# A nanobody along a strand of an AlpA family regulator

An exposed β-strand poses a particular chemical problem. Its backbone amides and carbonyls give up water only for well-aligned partners, while its side chains, here a mixture of aromatic, polar and charged groups, each call for a different neighbor. The target is an AlpA family transcriptional regulator from Tamilnaduibacter salinus, possibly just one domain of it, and the binder is a nanobody of 121 residues.

Target sequence: MLKETNTSPHDQTETFLRRHEVEKLTGLGRSTIYLWMRQGHFPRPFKIGPRAVAWKRSSIQAWMDQRGGAA

Starting nanobody: EVQLVESGGGLVQPGGSLRLSCAASGRTSGTSAFGWFRQAPGKGRELVASIFVSSGDTYYPDSVEGRFTISRDNAKRMVYLQMNSLRAEDTAVYYCAAIEDLSSAIILLYWGQGTQVTVSS

Predicted complex (target, then binder):
Amino acid sequence: MLKETNTSPHDQTETFLRRHEVEKLTGLGRSTIYLWMRQGHFPRPFKIGPRAVAWKRSSIQAWMDQRGGAA
Amino acid sequence: EVQLVESGGGLVQPGGSLRLSCAASGRTSGTSAFGWFRQAPGKGRELVASIFVSSGDTYYPDSVEGRFTISRDNAKRMVYLQMNSLRAEDTAVYYCAAIEDLSSAIILLYWGQGTQVTVSS
Repeated sequence: MLKETNTSPHDQTETFLRRHEVEKLTGLGRSTIYLWMRQGHFPRPFKIGPRAVAWKRSSIQAWMDQRGGAA
Repeated sequence: EVQLVESGGGLVQPGGSLRLSCAASGRTSGTSAFGWFRQAPGKGRELVASIFVSSGDTYYPDSVEGRFTISRDNAKRMVYLQMNSLRAEDTAVYYCAAIEDLSSAIILLYWGQGTQVTVSS
């Protein structure tokens, strides 16, 4: 199944997930998320405001899809 | 939903100034903050300014603090970005964004189409 990429049509909306939703979706703990981010093995979050850090839902989904398809 | 249209981009010399405008239309009552993001060629989109609707609090990353100012005209439904002391590294497509908190876990962000800013001598 072909994965949707960052070349999708004129997207005017984006959903962002805060850390606890990312933990829920990926099954990863907080420590693992931050460690893997530092190592370049997990998507980096966006800073959306002074205290609002969140991940693009599409980036988390892409990471999960690649993990499921990795040999 | 919210619809956003940016304008005011263009070519400007280093050290120059430019003011971007963002017209917000549609249902804005759910918007908790507006922001300006930019995307340079080959890079990801990054926040350069935000303003909270209820408090008026603003935020800027270190790279633009002191040079960029976000403001709103609520009556006109406009969001502005004043950019001063522009540098070549400020060259990017600039996007206005409306940020809506859907829950404690999920945030919805509406983007405009972007306006190009090119800083070149």

Numbering runs sequentially along each chain and follows no antibody scheme. All structures and binding effects here come from computational prediction, and none has been measured at the bench.

At the start, the binder's CDR3 runs alongside the target, with Ala105, Ile107, Leu109 and the framework's Trp111 pairing backbone to backbone with target Arg18, Phe16, Glu14 and Gln12, respectively. Framework and CDR2 side chains cover a second stretch of the target, from Phe46 to Pro50. Each step makes one or more substitutions in the best design so far.

## CDR3 near target Arg18

Step 1, Asp101→Leu in CDR3, yields a binder predicted to grip the target less firmly than the starting design. The aspartate forms a salt bridge with target Arg18, whereas leucine finds no lasting partner, and binder Ile99 also loses touch with target Ile48. The likely cost is giving up an ion pair for nothing in return. Asp101 stays.

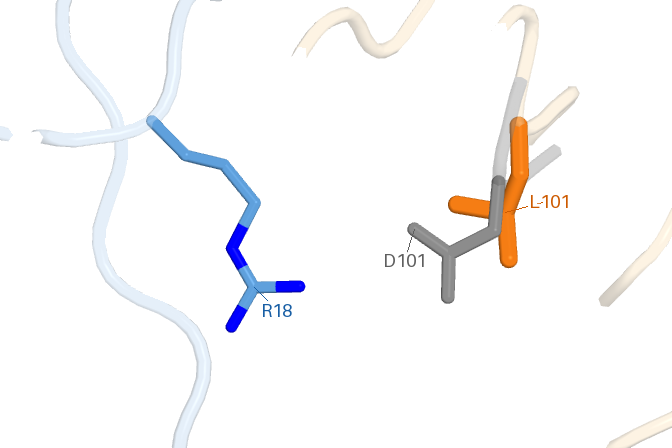
Asp101→Leu beside target Arg18, with the old side chain in gray, the new one in orange and the target's residues in blue. Only one of the repeated predictions is pictured each time, with dashes for its possible hydrogen bonds; the discussion ignores those that don't recur across predictions.

In step 2, with Ser103→Met in place, the binder is predicted to bind far more loosely. This CDR3 serine only grazes target Arg18, and methionine makes no persistent contact, although binder Trp111 picks up target Thr13. These changes do not explain so large a loss. Serine is retained.

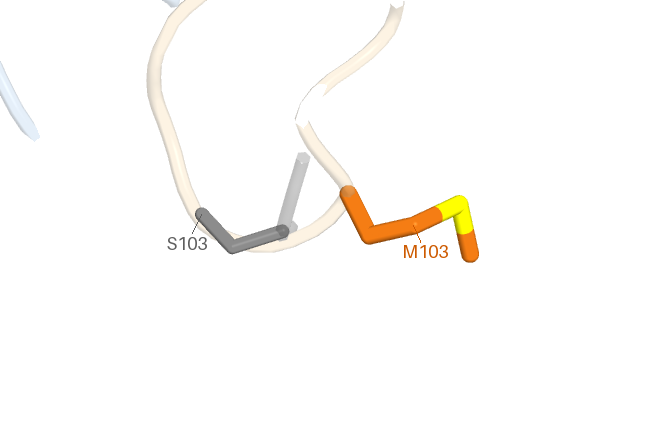
Ser103→Met, with no target residue near enough to be drawn.

The takeaway for step 3, Ser104→Met, is that predicted binding deteriorates. Both residues hydrogen-bond to target Arg18 through their backbone, so the contacts offer no explanation. Perhaps a long side chain is awkward in this part of the loop. The starting design remains the best so far.

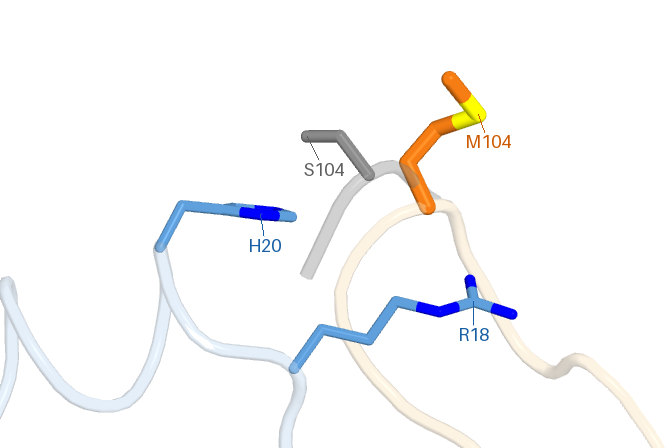
Ser104→Met near target Arg18 and His20.

## The paired strand and its flanks

In step 4, it would seem that Leu108→Gln leaves predicted affinity higher. The CDR3 leucine merely brushes target Thr13, Glu14 and Thr15, while glutamine hydrogen-bonds to Thr15. Side chains alternate sides along a strand, and this one faces polar threonines, which plausibly suit an amide better than a hydrocarbon. Gln108 is carried forward.

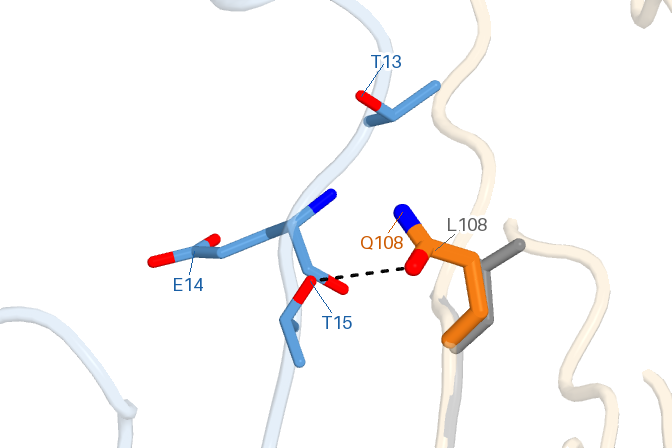
Leu108→Gln opposite target Thr13, Glu14 and Thr15.

Step 5, Ser104→Ala, gives a binder expected to hold the target about as firmly as the best design so far. The backbone hydrogen bond to target Arg18 survives. Taken with the methionine result, this suggests that small size matters more here than the hydroxyl does. With no clear gain, serine stays.

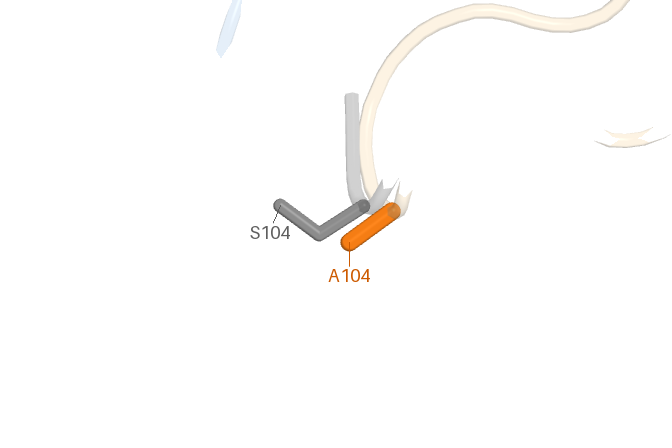
Ser104→Ala, with no target residue within drawing range.

Once step 6 combines Ser104→Leu, Ile106→Glu and Leu109→Glu, modelled binding is much looser. The variant cannot be placed reliably on the target, so only the old contacts can guide us. Binder Ser104 bonds to target Arg18, Ile106 skims Thr15 through Leu17, and Leu109 pairs with Glu14 while resting against Phe16 and Ile48. A carboxylate beside that hydrophobic pair would be costly to desolvate, but any of the substitutions could be responsible. None is kept.

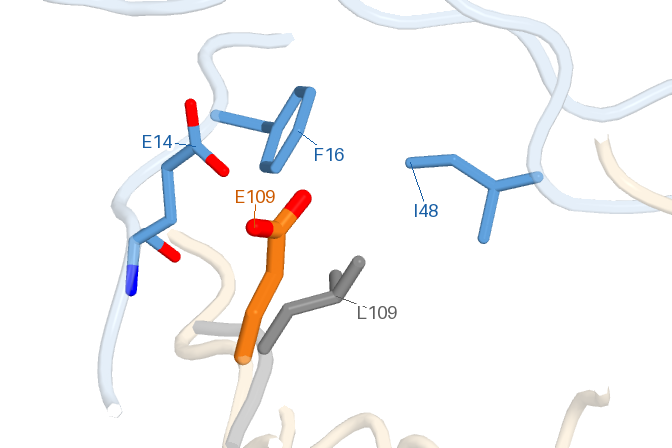
Leu109→Glu near target Glu14, Phe16 and Ile48, with the variant superimposed on the earlier design's pose.

For step 7, which joins Tyr59→Val, Asp101→Pro and Ile107→Leu, the upshot is that predicted binding deteriorates sharply. Again no trustworthy arrangement emerges. Beforehand, Tyr59 in CDR2 hydrogen-bonds to target Lys47 and lies against Pro50, Asp101 holds Arg18, and Ile107 pairs with Phe16 while touching Arg18 and Ile48. Both regions of the interface are altered at once, so the cause cannot be assigned, and the set is dropped.

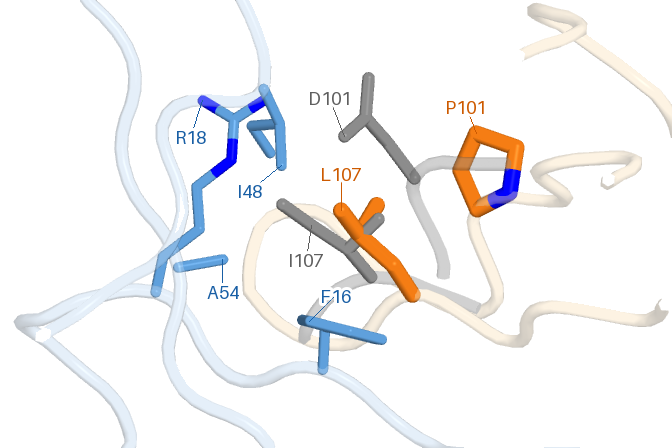
Ile107→Leu and Asp101→Pro with target Phe16, Arg18, Ile48 and Ala54.

Step 8 makes Ala105→Gly, Ile107→Leu and Leu109→Phe, which together appear to raise predicted affinity. All three CDR3 positions keep their backbone pairing. Gly105 gives up alanine's contact with target Glu21, which binder Ile106 now takes over. Leu107 leaves Arg18 and Ile48 to lean on Phe16, and Phe109 keeps Phe16 but not Ile48. Elsewhere the Asp101 salt bridge disappears, as do the contacts of binder Phe52 with target Pro50 and binder Ile99 with target Ile48.

A better fit around Phe16, perhaps helped by aromatic contact and a more flexible loop, may outweigh those losses, though no single substitution can claim the credit. All three are carried forward.

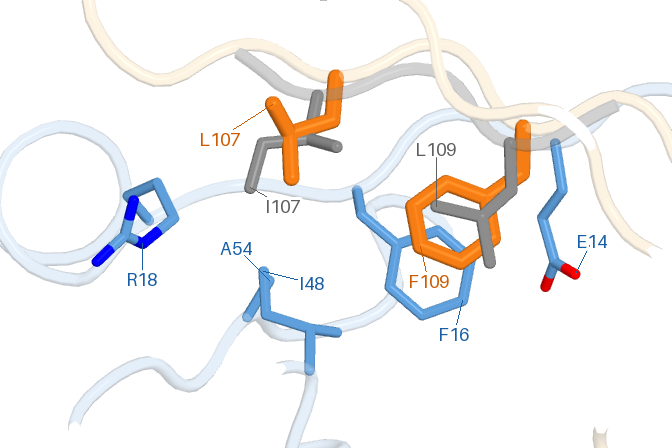
Ile107→Leu and Leu109→Phe facing target Glu14, Phe16, Arg18, Ile48 and Ala54.

Step 9 pairs Ala33→Ser in CDR1 with Asp101→Pro in CDR3 and yields a binder predicted to grip more firmly still. Neither position holds a steady target contact before or after, so contacts do not account for the gain. Unlike in step 1, Asp101 has no salt bridge left to lose. Proline might stiffen the loop usefully, but its effect cannot be separated from that of serine. Both join the best design so far.

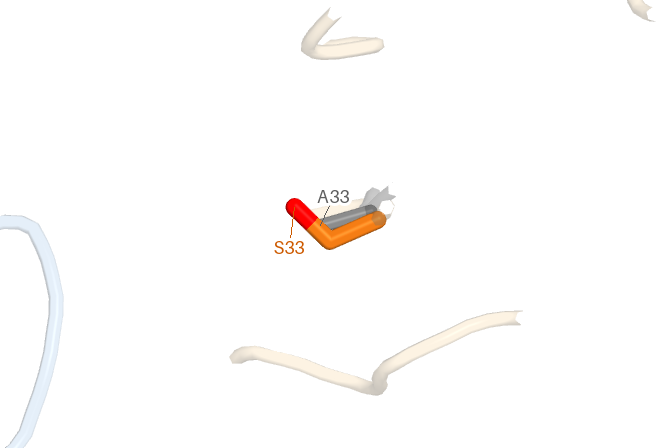
Ala33→Ser, with no target residue close enough to appear.

## The surface from target Phe16 to Pro50

With Gln108→Leu and Phe109→Leu in step 10, the binder is expected to bind more loosely. Gln108 had been hydrogen-bonding to target Thr15 and the backbone of Glu14, and leucine makes only glancing contact there. Leu109 preserves the backbone pairing and the contact with Phe16, while binder Leu107 gains Arg18. Losing the amide's bonds is a plausible cause, in line with step 4, though losing the ring may contribute. Gln108 and Phe109 stay.

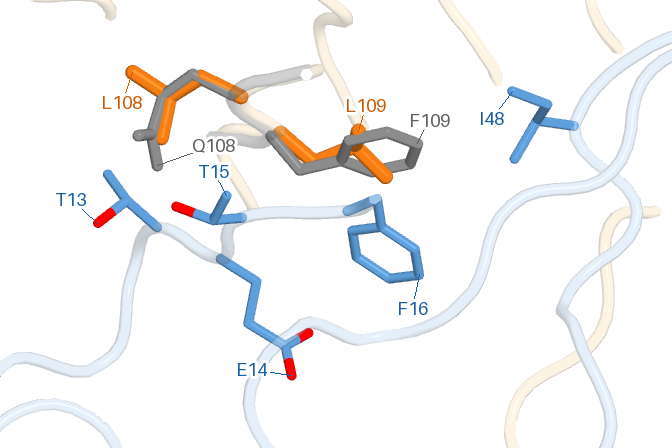
Gln108→Leu and Phe109→Leu alongside target Thr13, Glu14, Thr15, Phe16 and Ile48.

The result of step 11, with Tyr59→Arg, Gly105→Asn and Phe109→Tyr, is a steep fall in predicted binding. The complex is too uncertain for new contacts to be read. Arginine would put a positive charge where tyrosine meets target Lys47, asparagine would add bulk where glycine's backbone bonds to Arg18 and His20, and tyrosine would bring a hydroxyl near Phe16. Each is a possible liability, and none is retained.

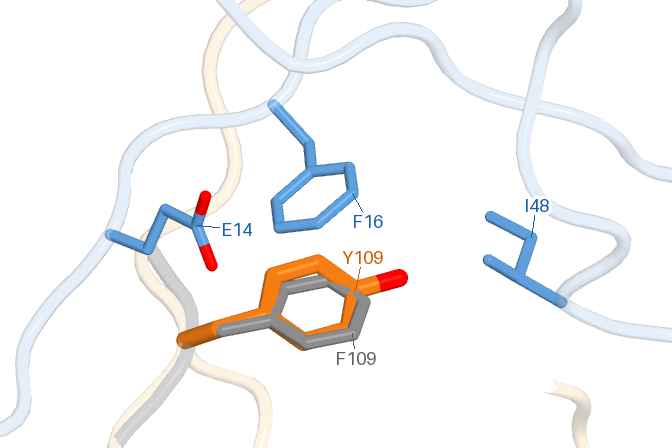
Phe109→Tyr near target Glu14, Phe16 and Ile48, with the variant overlaid on the earlier design's pose.

In step 12, Leu107→Phe with Phe109→Val would seem to leave computed affinity far lower. Both keep their backbone bonds, with Phe107 now pressing against target Phe16, Arg18 and Ile48, and Val109 touching Thr15 as well as Phe16. But the binder shifts on the target. Its Arg45 loses target Phe46, its Leu47 loses Ile48, and its Tyr59 no longer bonds to Lys47. Binder Phe37 and Leu47 settle on Phe46 instead, with Phe37 also reaching Phe16. Moving bulk from 109 to 107 may wedge the surfaces out of alignment. The pair is discarded.

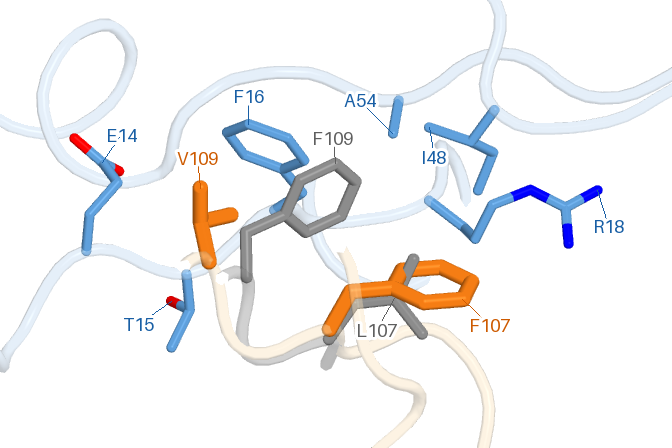
Leu107→Phe and Phe109→Val among target Glu14, Thr15, Phe16, Arg18, Ile48 and Ala54.

Step 13 combines Tyr59→Glu, Leu107→Ile and Phe109→Ile, giving a binder predicted to grip much less firmly. Glu59 forms a salt bridge with target Lys47, bonds to the backbone of Arg51 and keeps Pro50, but loses Gly49. Both isoleucines stay paired with the strand and touch Phe16, with Ile107 also reaching Arg18. Binder Gln108 gains target Thr13, while binder Leu47 loses Ile48. The contacts look respectable and do not readily explain the drop, although the new ion pair may be poor compensation for two aromatic rings. The best design so far is unchanged.

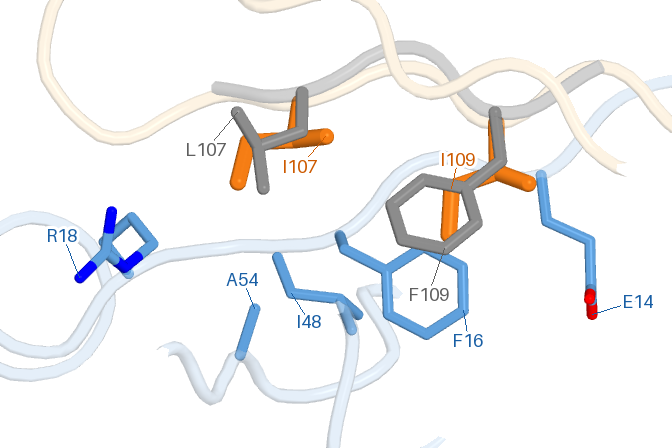
Leu107→Ile and Phe109→Ile opposite target Glu14, Phe16, Arg18, Ile48 and Ala54.

With Leu107→Trp alone in step 14, modelled binding becomes far looser. The indole reaches target Phe16, Arg18, Ile48 and Ala52 through Ala54, and the residue adds a hydrogen bond to the backbone of Val53. Yet the binder is displaced, losing the same contacts with Phe46, Lys47 and Ile48 as in step 12. New ones, from binder Ser33 to the target's Ile48 backbone, Phe37 to Phe46 and Arg45 to Lys56, evidently do not compensate. This single substitution supports the inference that a large ring at 107 pries the rest of the interface out of place. Leucine stays.

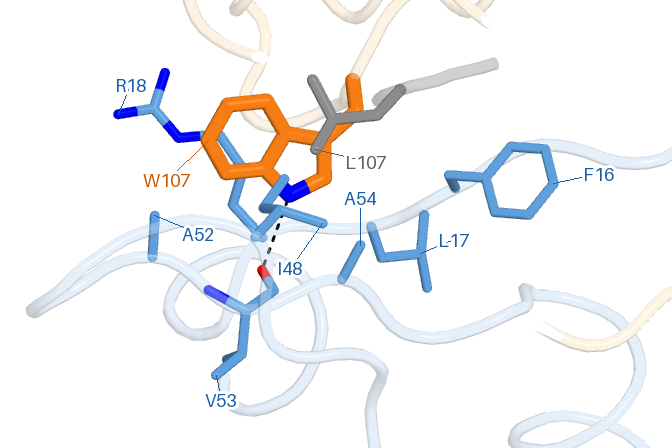
Leu107→Trp amid target Phe16, Leu17, Arg18, Ile48, Ala52, Val53 and Ala54.

For step 15, with Tyr59→His, Phe109→Trp and Tyr110→Arg, the bottom line is that predicted binding deteriorates severely. No dependable placement is found. The substitutions replace binder rings that lie against target Gly49 and Pro50, against Phe16 and against Thr13, respectively. Tryptophan may be too large for the strand, but it is not tested alone. All three are set aside.

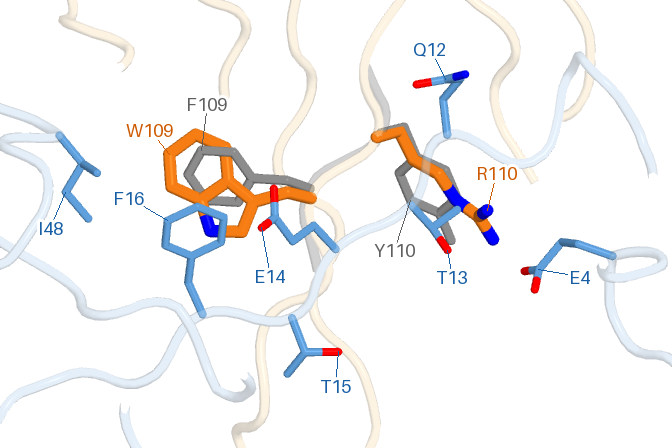
Phe109→Trp and Tyr110→Arg near target Gln12 through Phe16 and Ile48, with the variant laid over the earlier design's pose.

In step 16, it would seem that Tyr59→Phe leaves predicted affinity about where it was. The hydrogen bond to target Lys47 goes, but the ring lies against Lys47, Gly49 and Pro50. This suggests that the flat aromatic surface does most of the work and the hydroxyl is dispensable. Tyr59 is retained.

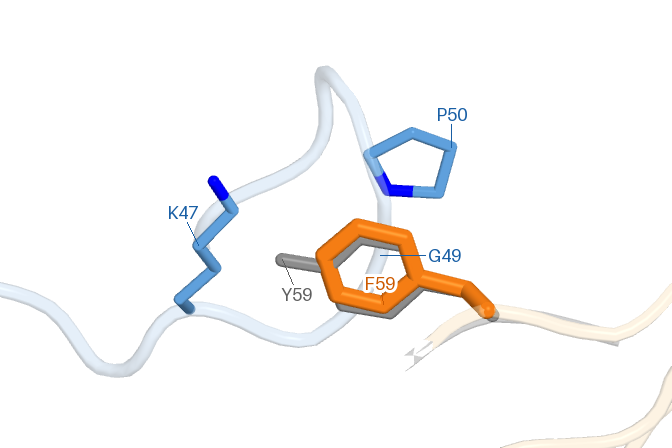
Tyr59→Phe against target Lys47, Gly49 and Pro50.

## The interface as a whole

The overall best is the design from step 9, carrying Ala33→Ser, Asp101→Pro, Ala105→Gly, Ile107→Leu, Leu109→Phe and Leu108→Gln. It is predicted to bind far better than the start, and its interface is modelled with confidence.

Final nanobody: EVQLVESGGGLVQPGGSLRLSCAASGRTSGTSSFGWFRQAPGKGRELVASIFVSSGDTYYPDSVEGRFTISRDNAKRMVYLQMNSLRAEDTAVYYCAAIEPLSSGILQFYWGQGTQVTVSS

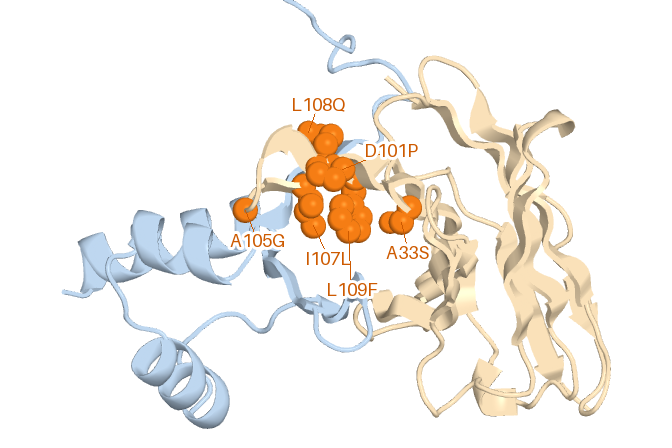
The final complex, with the target in pale blue, the binder in pale orange and side chains that differ from the start as orange spheres.

The predictions favor a binder that pairs its backbone, at positions 105, 107, 109 and 111, with target Arg18, Phe16, Glu14 and Gln12. Along that strand they prefer a hydrogen-bonding glutamine at 108 facing Thr15, and a medium aliphatic side chain at 107. Leu107, Gly105 and Phe109 are supported as a set, with the phenylalanine against target Phe16, and Ser33 and Pro101 are supported only as a pair. Small residues suit 103 and 104, while binder Ile106 meets target Glu21 and Tyr110 meets Thr13. On the flank, the favored designs keep binder Arg45 on target Phe46, binder Leu47 on Ile48, and a tyrosine or phenylalanine at 59 over Gly49 and Pro50.

The predictions disfavor methionine at 103 or 104 and large rings at 107. Charge at 59 or 109 is also suspect, though tried only in combinations. Above all, they favor side chains that let the strand and the flank sit in place together, even over those that touch more of the target.